Editing a minibinder against ribosomal protein bL25

The target is bL25, a large ribosomal subunit protein from the Microgenomates group.

Target sequence: MTSSQHRLSVEKRVLLGKKVKQLRSKGLIPANIYGEKGTTAIQVDTKLASKTYAEVGDSGVLYLSVESLKEKPVMFKEVAYDSVTGDLLHISFQEVNLLEEITAQIEIEIVGESPAVKEGAVLLTLRDEVEAKALPTDLPEKFVLSIDTLSEVGQEITVADLPYDRTKVEVLLPETEVLVRIANAEEEVVEEVVPTLEDIEIAAKGKQDEELDADGVKKEEEKAK

Starting binder, 63 residues in three helices: SEAQKRYIERQARRLIAKVLREGRASERDMRLMKRLQRRGMRYMEPEEYMPLFRAILRLMEAQ

In silico complex, binder last:
């Protein structure tokens, strides 16, 4: 159910600089709209923004209404998160011209289950996105690729196999480019095994930080400033 | 579904390994991180995806 147009109503933002923390305590985040004639500062409900971004992604068109004025077609340009909490901090939108083609990275979403993987083979994802050119409204949000038919080691899915309207969308990779392949588990171990000590060190560092707080309560408020 | 959860975890692990090996995150890596977060929100409970997502964010900041 992803074919409907996405809409979002937002308000102009007066608070700038360090005062934007006041917005976040009210469940709002700052955002900017980059347009041909300059940048508009806005604020948006955090939960609504997160939901909208999850639905629209980086390649979808969003119709943004500022102060209930006429909608502007935009795309998400940049999304910033707080690395400690994972919370959404800021959004940048880019106004788009619906009459001009643009290029964007379109994600590939793997669905289904491969019989070969169930039997112990591995799915090598050689590309998780492809660059495509189209009018903004013709860009798909994602390419959905079923792997149900991949039953044997050595089977591949290429750009030629992607389901899209070739009269409206141009994928900027050769049709022979391999997107996914079924391989032996031995091959995955070689490619995915990177120094495991570093993975352990990342986990240990996280545990050390928690233990260094000594009283079992993190000093989150000191880091907030 | 479990298949999507396993996919997200596998890709997150590969992203972590790549950033550790290279010592920095590329634009493509940042897009992958955002994609994994969106899929986590779709296919996983917050208790499952938020720790993973925060770990990736911290790694990318430490670059």
């Amino acid at each position: 159910m992803t074919s409907s147009q996405h809409r979002l109503s937002v308000e102009k933002r007066v608070l700038l600089g360090k005062k934007v923390k006041q917005l976040r305590s009210k469940g709002l985040i700052p955002a900017n709209i980059y347009g041909e004639k300059g940048t508009t500062a806005i604020q948006v409900d955090t939960k609504l923004a997160s939901k909208t971004y999850a639905e629209v992604g980086d390649s979808g068109v969003l119709y943004l209404s500022v102060e209930s004025l006429k909608e502007k077609p935009v795309m998400f340009k940049e999304v910033a998160y707080d690395s400690v909490t994972g919370d959404l901090l800021h959004i940048s939108f880019q106004e788009v011209n619906l009459l001009e083609e643009i290029t964007a990275q379109i994600e590939i979403e793997i669905v289904g289950e491969s019989p070969a993987v169930k039997e112990g083979a591995v799915l090598l994802t050689l590309r998780d996105e492809v660059e495509a050119k189209a009018l903004p409204t013709d860009l798909p949000e994602k390419f959905v690729l079923s792997i149900d038919t991949l039953s044997e080691v050595g089977q591949e899915i290429t750009v030629a196999d992607l389901p899209y309207d070739r009269t409206k969308v141009e994928v900027l990779l050769p049709e022979t480019e391999v997107l996914v392949r079924i391989a032996n588990a031995e091959e995955e171990v070689v490619e995915e095994v990177v120094p495991t000590l570093e993975d352990i060190e990342i986990a240990a560092k996280g545990k050390q930080d928690e233990e260094l707080d000594a009283d079992g309560v993190k000093k989150e408020e000191e880091k907030a400033k | 579904s479990e298949a999507q959860k396993r996919y997200i975890e596998r890709q997150a692990r590969r992203l972590i390994a790549k950033v550790l090996r290279e010592g920095r995150a590329s634009e493509r890596d940042m897009r992958l991180m955002k994609r994994l977060q969106r899929r986590g929100m779709r296919y996983m409970e917050p208790e499952e995806y938020m720790p993973l997502f925060r770990a990736i964010l911290r790694l990318m900041e430490a670059q």

The site includes an acidic stretch of strands and loops (target E107, E109, D128, E129), surfaces around target Y53 and Y81, and a segment near the C-terminus. All effects on binding, like the structures behind them, are computed rather than measured. Each mutant is compared with the parent sequence, the best design so far, and replaces it only if predicted to be better. Residues belong to the binder unless marked as the target's.

Mutant 1 combines R14→H, I16→W and R28→Y. R14 rests against target E192, I16 has no steady partner, and R28 forms salt bridges with target D128 and E129. The change is predicted to hurt binding. The mutant cannot be placed reliably; lost charge pairing or added bulk could be responsible.

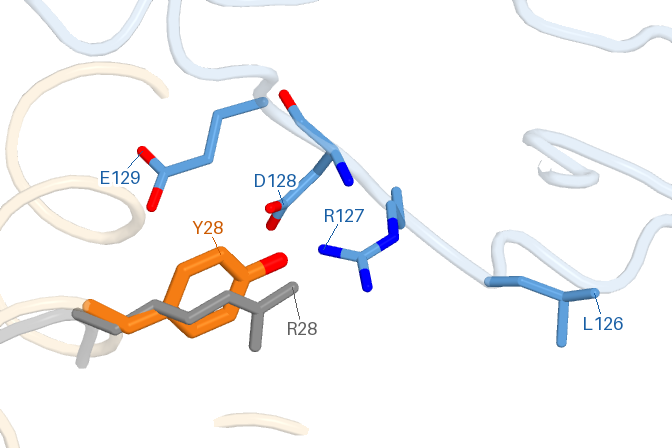
R28→Y overlaid on the parent pose near target L126, R127, D128 and E129, with the old side chain gray, the new one orange and target residues blue. Throughout, dashed lines are the polar contacts of just the one model drawn; the description keeps to bonds found in a majority of the models.

Mutant 2 carries R6→F, R39→H and R54→K. R6 grazes target E113, R39 engages target E107, E109 and the I108 backbone, and R54 lies against target V84 and T85. With these on the binder, predicted binding goes down. No dependable complex emerges, and the cost cannot be assigned to any one arginine.

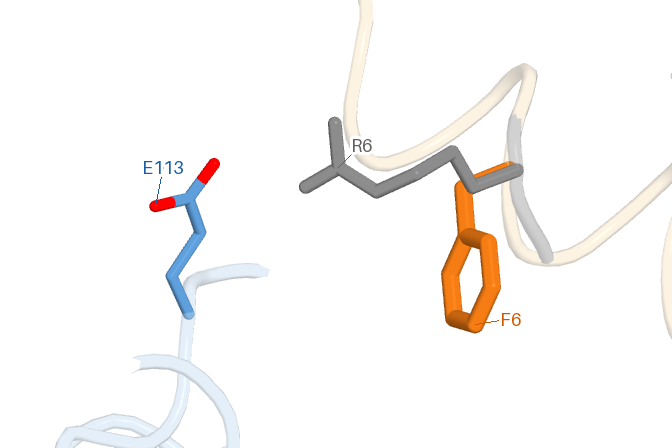
R6→F overlaid on the parent pose beside target E113.

Mutant 3 is Y7→R, in helix 1, where tyrosine leans on target I110. With arginine in place, the binder is predicted to outperform the parent sequence, and the edit is kept. R7 preserves that packing and adds a hydrogen bond to the target G112 backbone. Its long stem and hydrogen-donating tip probably suit both jobs, although contacts also shift elsewhere, including a new salt bridge from R58 to target E201.

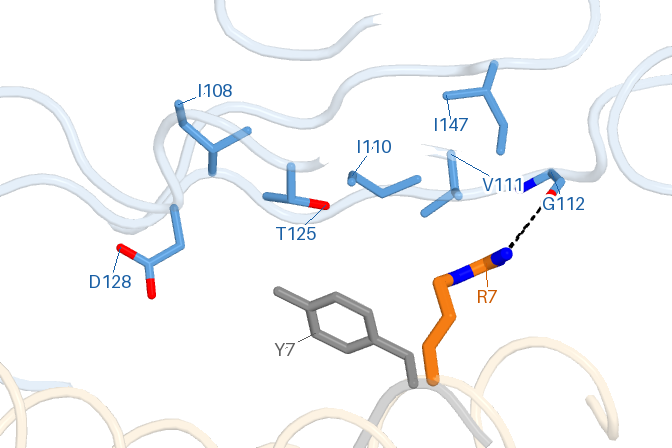
Y7→R among target I110, V111, G112 and T125.

Mutant 4 is R14→L, at a helix 1 position that only brushes target E191 and E192. The computed verdict is inconsequential, so the parent stays. Leucine finds no steady partner, and salt bridges rearrange elsewhere, suggesting that this arginine contributes little.

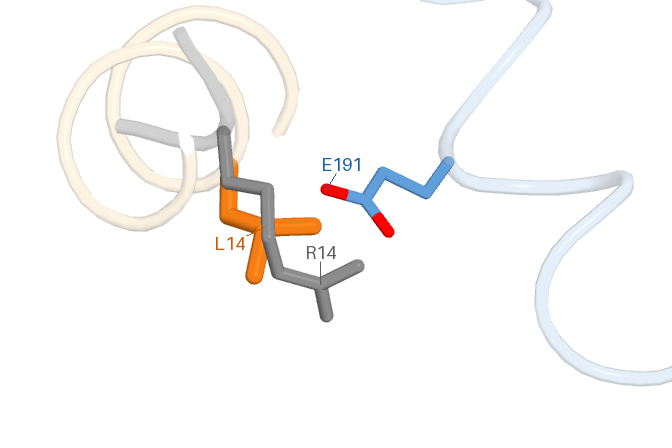
R14→L beside target E191.

Mutant 5 combines Q4→F, R10→W and M50→I. Q4 hydrogen-bonds to the target I110 backbone, R10 touches target E191, and M50 meets target G86. The predicted consequence for complex formation is a large loss. The binder's placement becomes uncertain. Phenylalanine cannot supply glutamine's side-chain hydrogen bond, which is one possible cause.

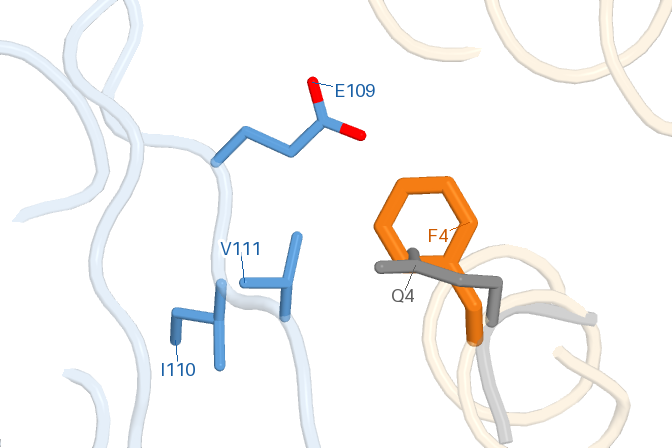
Q4→F overlaid on the parent pose near target E109, I110 and V111.

Mutant 6 carries A17→Q, R21→Y and R42→L. A17 skims target E192, R21 pairs with that glutamate, and R42 bridges target E109 and E141 while close to the like-charged target K142. With these installed, the binder is expected to prove far inferior. No reliable arrangement is found; losing salt bridges may outweigh any relief from repulsion.

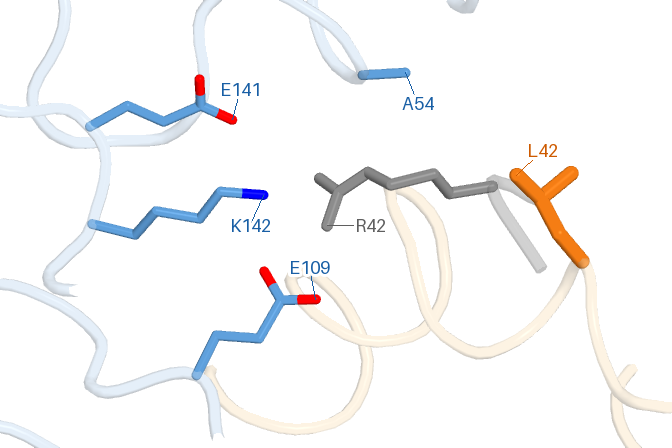
R42→L overlaid on the parent pose near target A54, E109, E141 and K142.

Mutant 7 is R38→K, in helix 2. The arginine lies across target Y53, A54 and G57 and pairs with target E141. The change hurts predicted binding badly, leaving no trustworthy complex. Lysine keeps the charge, so side-chain shape or hydrogen-bonding geometry probably matters here.

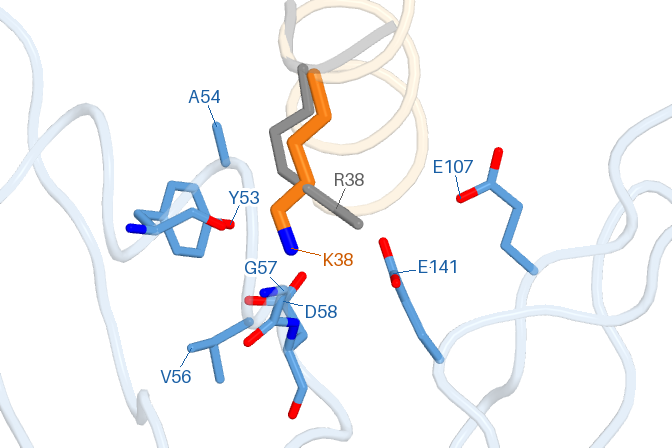
R38→K overlaid on the parent pose near target Y53, A54, G57 and E141.

Mutant 8 combines Q11→E, R42→F and A62→T. Q11 grazes target D128, R42 pairs with target E109 and E141, and A62 touches target A204. Modelled binding falls far below that of the parent sequence. The new contacts are uncertain, but removing a positive charge and adding a negative one plausibly suits this acidic surface poorly.

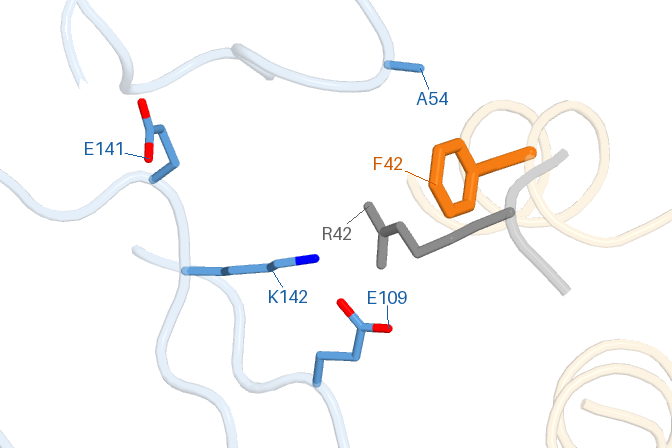
R42→F near target A54, E109, E141 and K142.

Mutant 9 is R35→Q, in helix 2, where arginine rests on target E107 and forms a salt bridge with target E129. With glutamine in place, the binder is predicted to underperform the parent by a wide margin. It settles into no clear position, probably because the shorter, neutral side chain cannot replace that bridge.

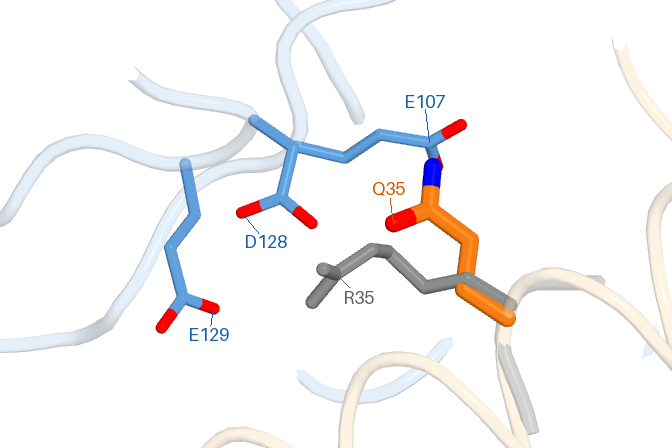
R35→Q overlaid on the parent pose near target E107, D128 and E129.

Mutant 10 carries L20→M, R38→I and F53→H. L20 touches target P195, R38 covers target Y53, A54 and G57 and pairs with target E141, and F53 meets target Y81 and G86. The computed verdict is neutral, and the parent stays. M20 loses its contact, I38 keeps the packing without the salt bridge, and H53 keeps its own while adding a hydrogen bond to the target G86 backbone. Packing may matter more than charge at position 38, or the other edits may compensate.

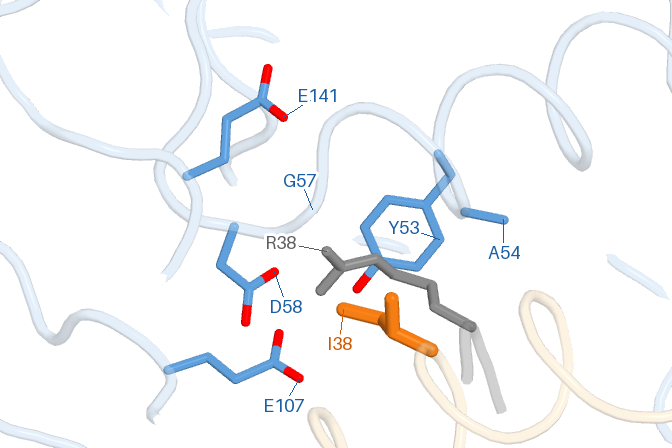
R38→I against target Y53, A54 and G57.

Mutant 11 is I16→T, in helix 1, where isoleucine now sits against target I200. The predicted consequence is a large loss of binding, with no well-defined complex. Threonine is smaller and more polar, so it may weaken this hydrophobic contact or the helix itself.

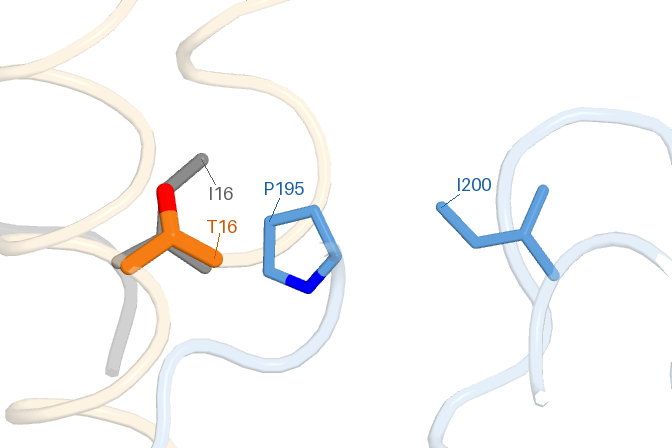
I16→T near target P195 and I200.

Mutant 12 combines R28→E, R39→Q and Y43→N, all in helix 2. R28 pairs with target D128, R39 now only brushes target E107, and Y43 hydrogen-bonds to target E109. With these installed, the binder is expected to prove superior, and all three are kept. Q39 hydrogen-bonds to target E107, N43 retains the bond to target E109, and E28 sits near the like-charged target E129. The amides may outweigh that repulsion, but no edit can be credited alone.

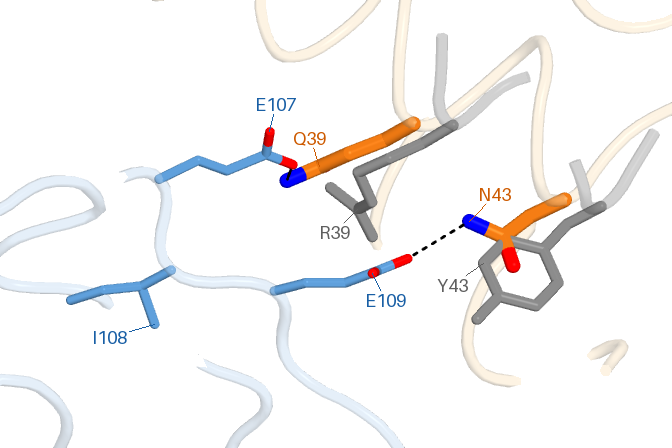
R39→Q and Y43→N beside target E107, I108 and E109.

Mutant 13 is Q39→K, replacing the glutamine that hydrogen-bonds to target E107. The change is predicted to hurt binding severely. Lysine still touches target E107 but trades the hydrogen bond for a salt bridge with target D128, while Q4, R6 and K34 lose contacts. A well-placed hydrogen bond seems more useful here than positive charge.

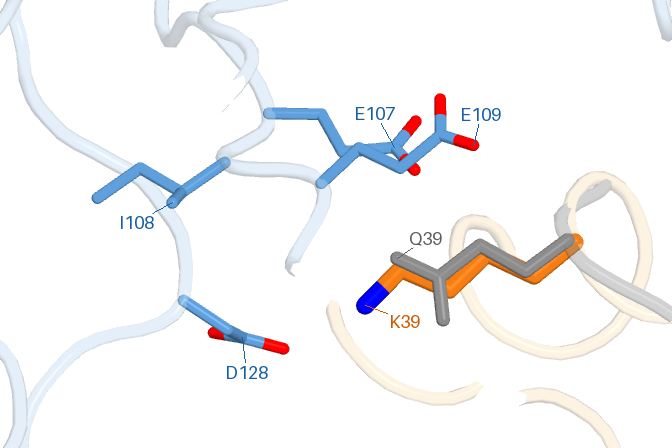
Q39→K near target E107, I108, E109 and D128.

Mutant 14 is L32→A, at a helix 2 position that scarcely reaches target D128. Predicted binding goes up, and this becomes the parent sequence. Alanine's own contact is equally marginal, but R35 and Q39 gain hydrogen bonds to the backbone of target D128 and I108, respectively. A smaller side chain may let its neighbours settle more closely.

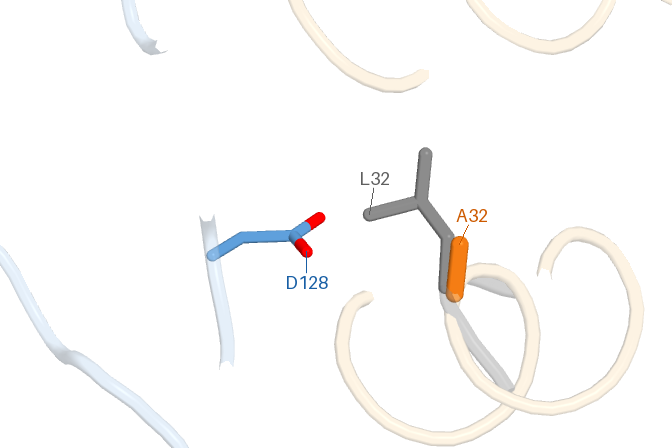
L32→A beside target D128.

Mutant 15 repeats R14→L in a parent where R14 forms a salt bridge with target E188. With leucine in place, the binder roughly matches the parent in predicted binding, so the parent stays. L14 has no lasting contact, suggesting that the bridge is dispensable.

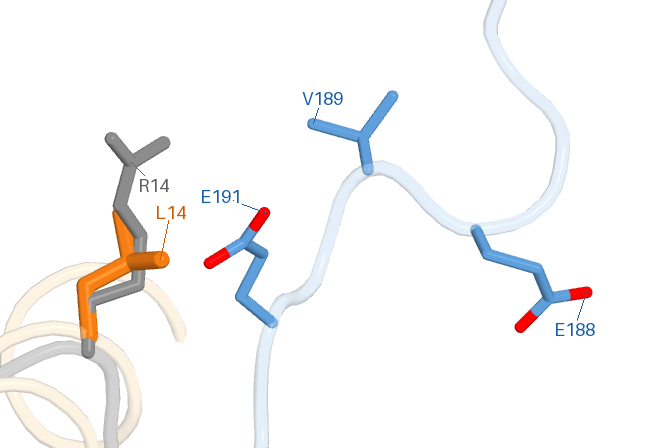
R14→L near target E188, V189 and E191.

Mutant 16 combines R14→L, G40→M, I56→M and E61→D. R14 pairs with target E188, G40 and I56 have no steady target partners, and E61 hydrogen-bonds to target S83. The computed verdict is beneficial, and all four carry forward. D61 keeps its bond, the other three make no steady contact, and R54 gains packing on target G86 while R6 and Q37 lose contacts. This does not explain the gain, though replacing glycine might stabilize helix 2.

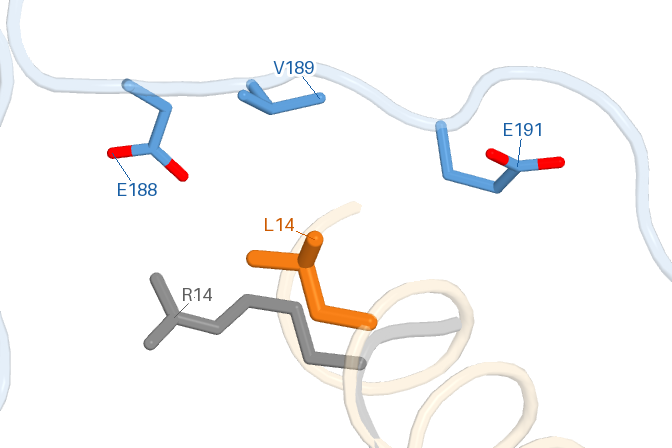
R14→L with target E188, V189 and E191.

Mutant 17 carries L14→F, R38→Q, L52→F and F53→Y. Neither leucine steadily touches the target, F53 rests on target Y81, and R38 covers the target Y53 patch while bridging target D58 and E107. The predicted consequence for complex formation is a large loss. No placement is reliable; losing the well-connected R38 is a plausible cause, though it is not isolated here.

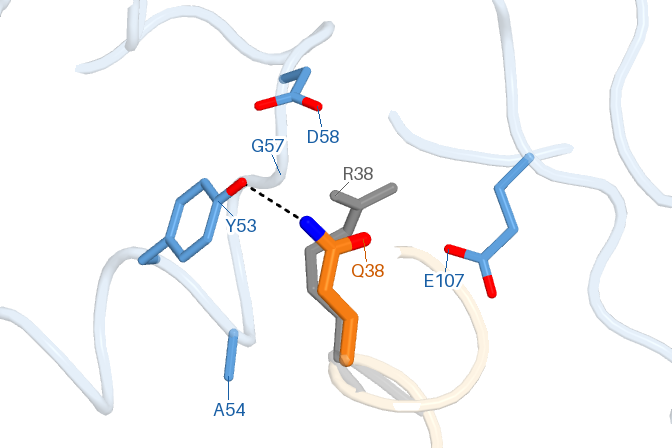
R38→Q near target Y53, A54, G57, D58 and E107.

Mutant 18 combines R7→Y, L20→M, K34→R and N43→Y. R7 hydrogen-bonds to the backbone of target I110 and G112, and L20 touches target I200. K34 skims target Y53 and D58, and N43 now only grazes target E109. With these installed, the binder is expected to prove far inferior. Its position is unresolved, but undoing the gain from mutant 3 probably contributes.

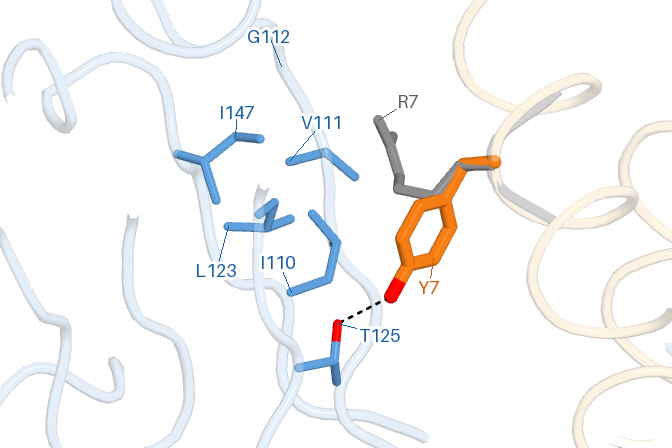
R7→Y among target I110, V111, G112 and T125.

The best design is mutant 16, predicted to bind far better than the start, with a confidently modelled interface. It carries Y7→R, R14→L, R28→E, L32→A, R39→Q, G40→M, Y43→N, I56→M and E61→D.

Final sequence: SEAQKRRIERQARLLIAKVLREGRASEEDMRAMKRLQRQMMRNMEPEEYMPLFRAMLRLMDAQ

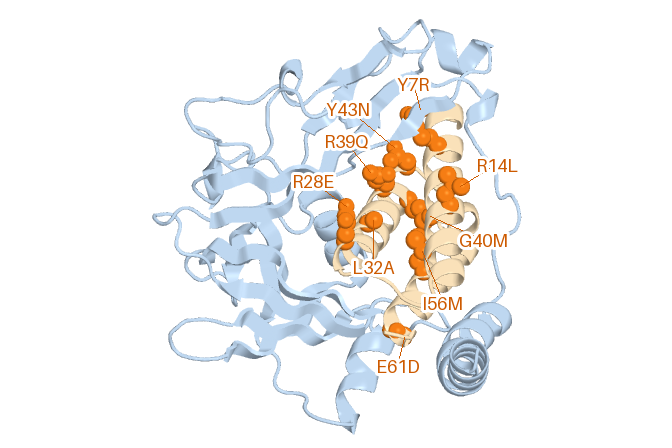
The final complex, with the target pale blue, the binder pale orange and side chains that differ from the start as orange spheres.

The predictions favor a binder whose helix 2 presents arginines to the target's acids: R31 and R35 at target E129, R38 at target D58 and E107, and R42 at target E107 and E109. Single edits support R35 and R38 most directly, and position 38 appears to need a shape that fits over target Y53, A54 and G57. Among these arginines, the predictions prefer a small alanine at 32 and a neutral, hydrogen-bonding glutamine at 39.

In helix 1, they favor an arginine at 7 that reaches the target backbone, accompanied by Q4 and hydrophobic residues at 16 and 20. Helix 3 sets F53 and L57 against target Y81, with an acid at 61 bonding to target S83. Position 14 can do without its charge.

The clearest edits to avoid are R35→Q, R38→K, Q39→K and I16→T, each a large predicted loss alone. Hydrophobic replacements at 4 and 42 also fare poorly, though only tested alongside other edits. Even on this acidic site, a positive charge seems useful only where the side chain carrying it fits.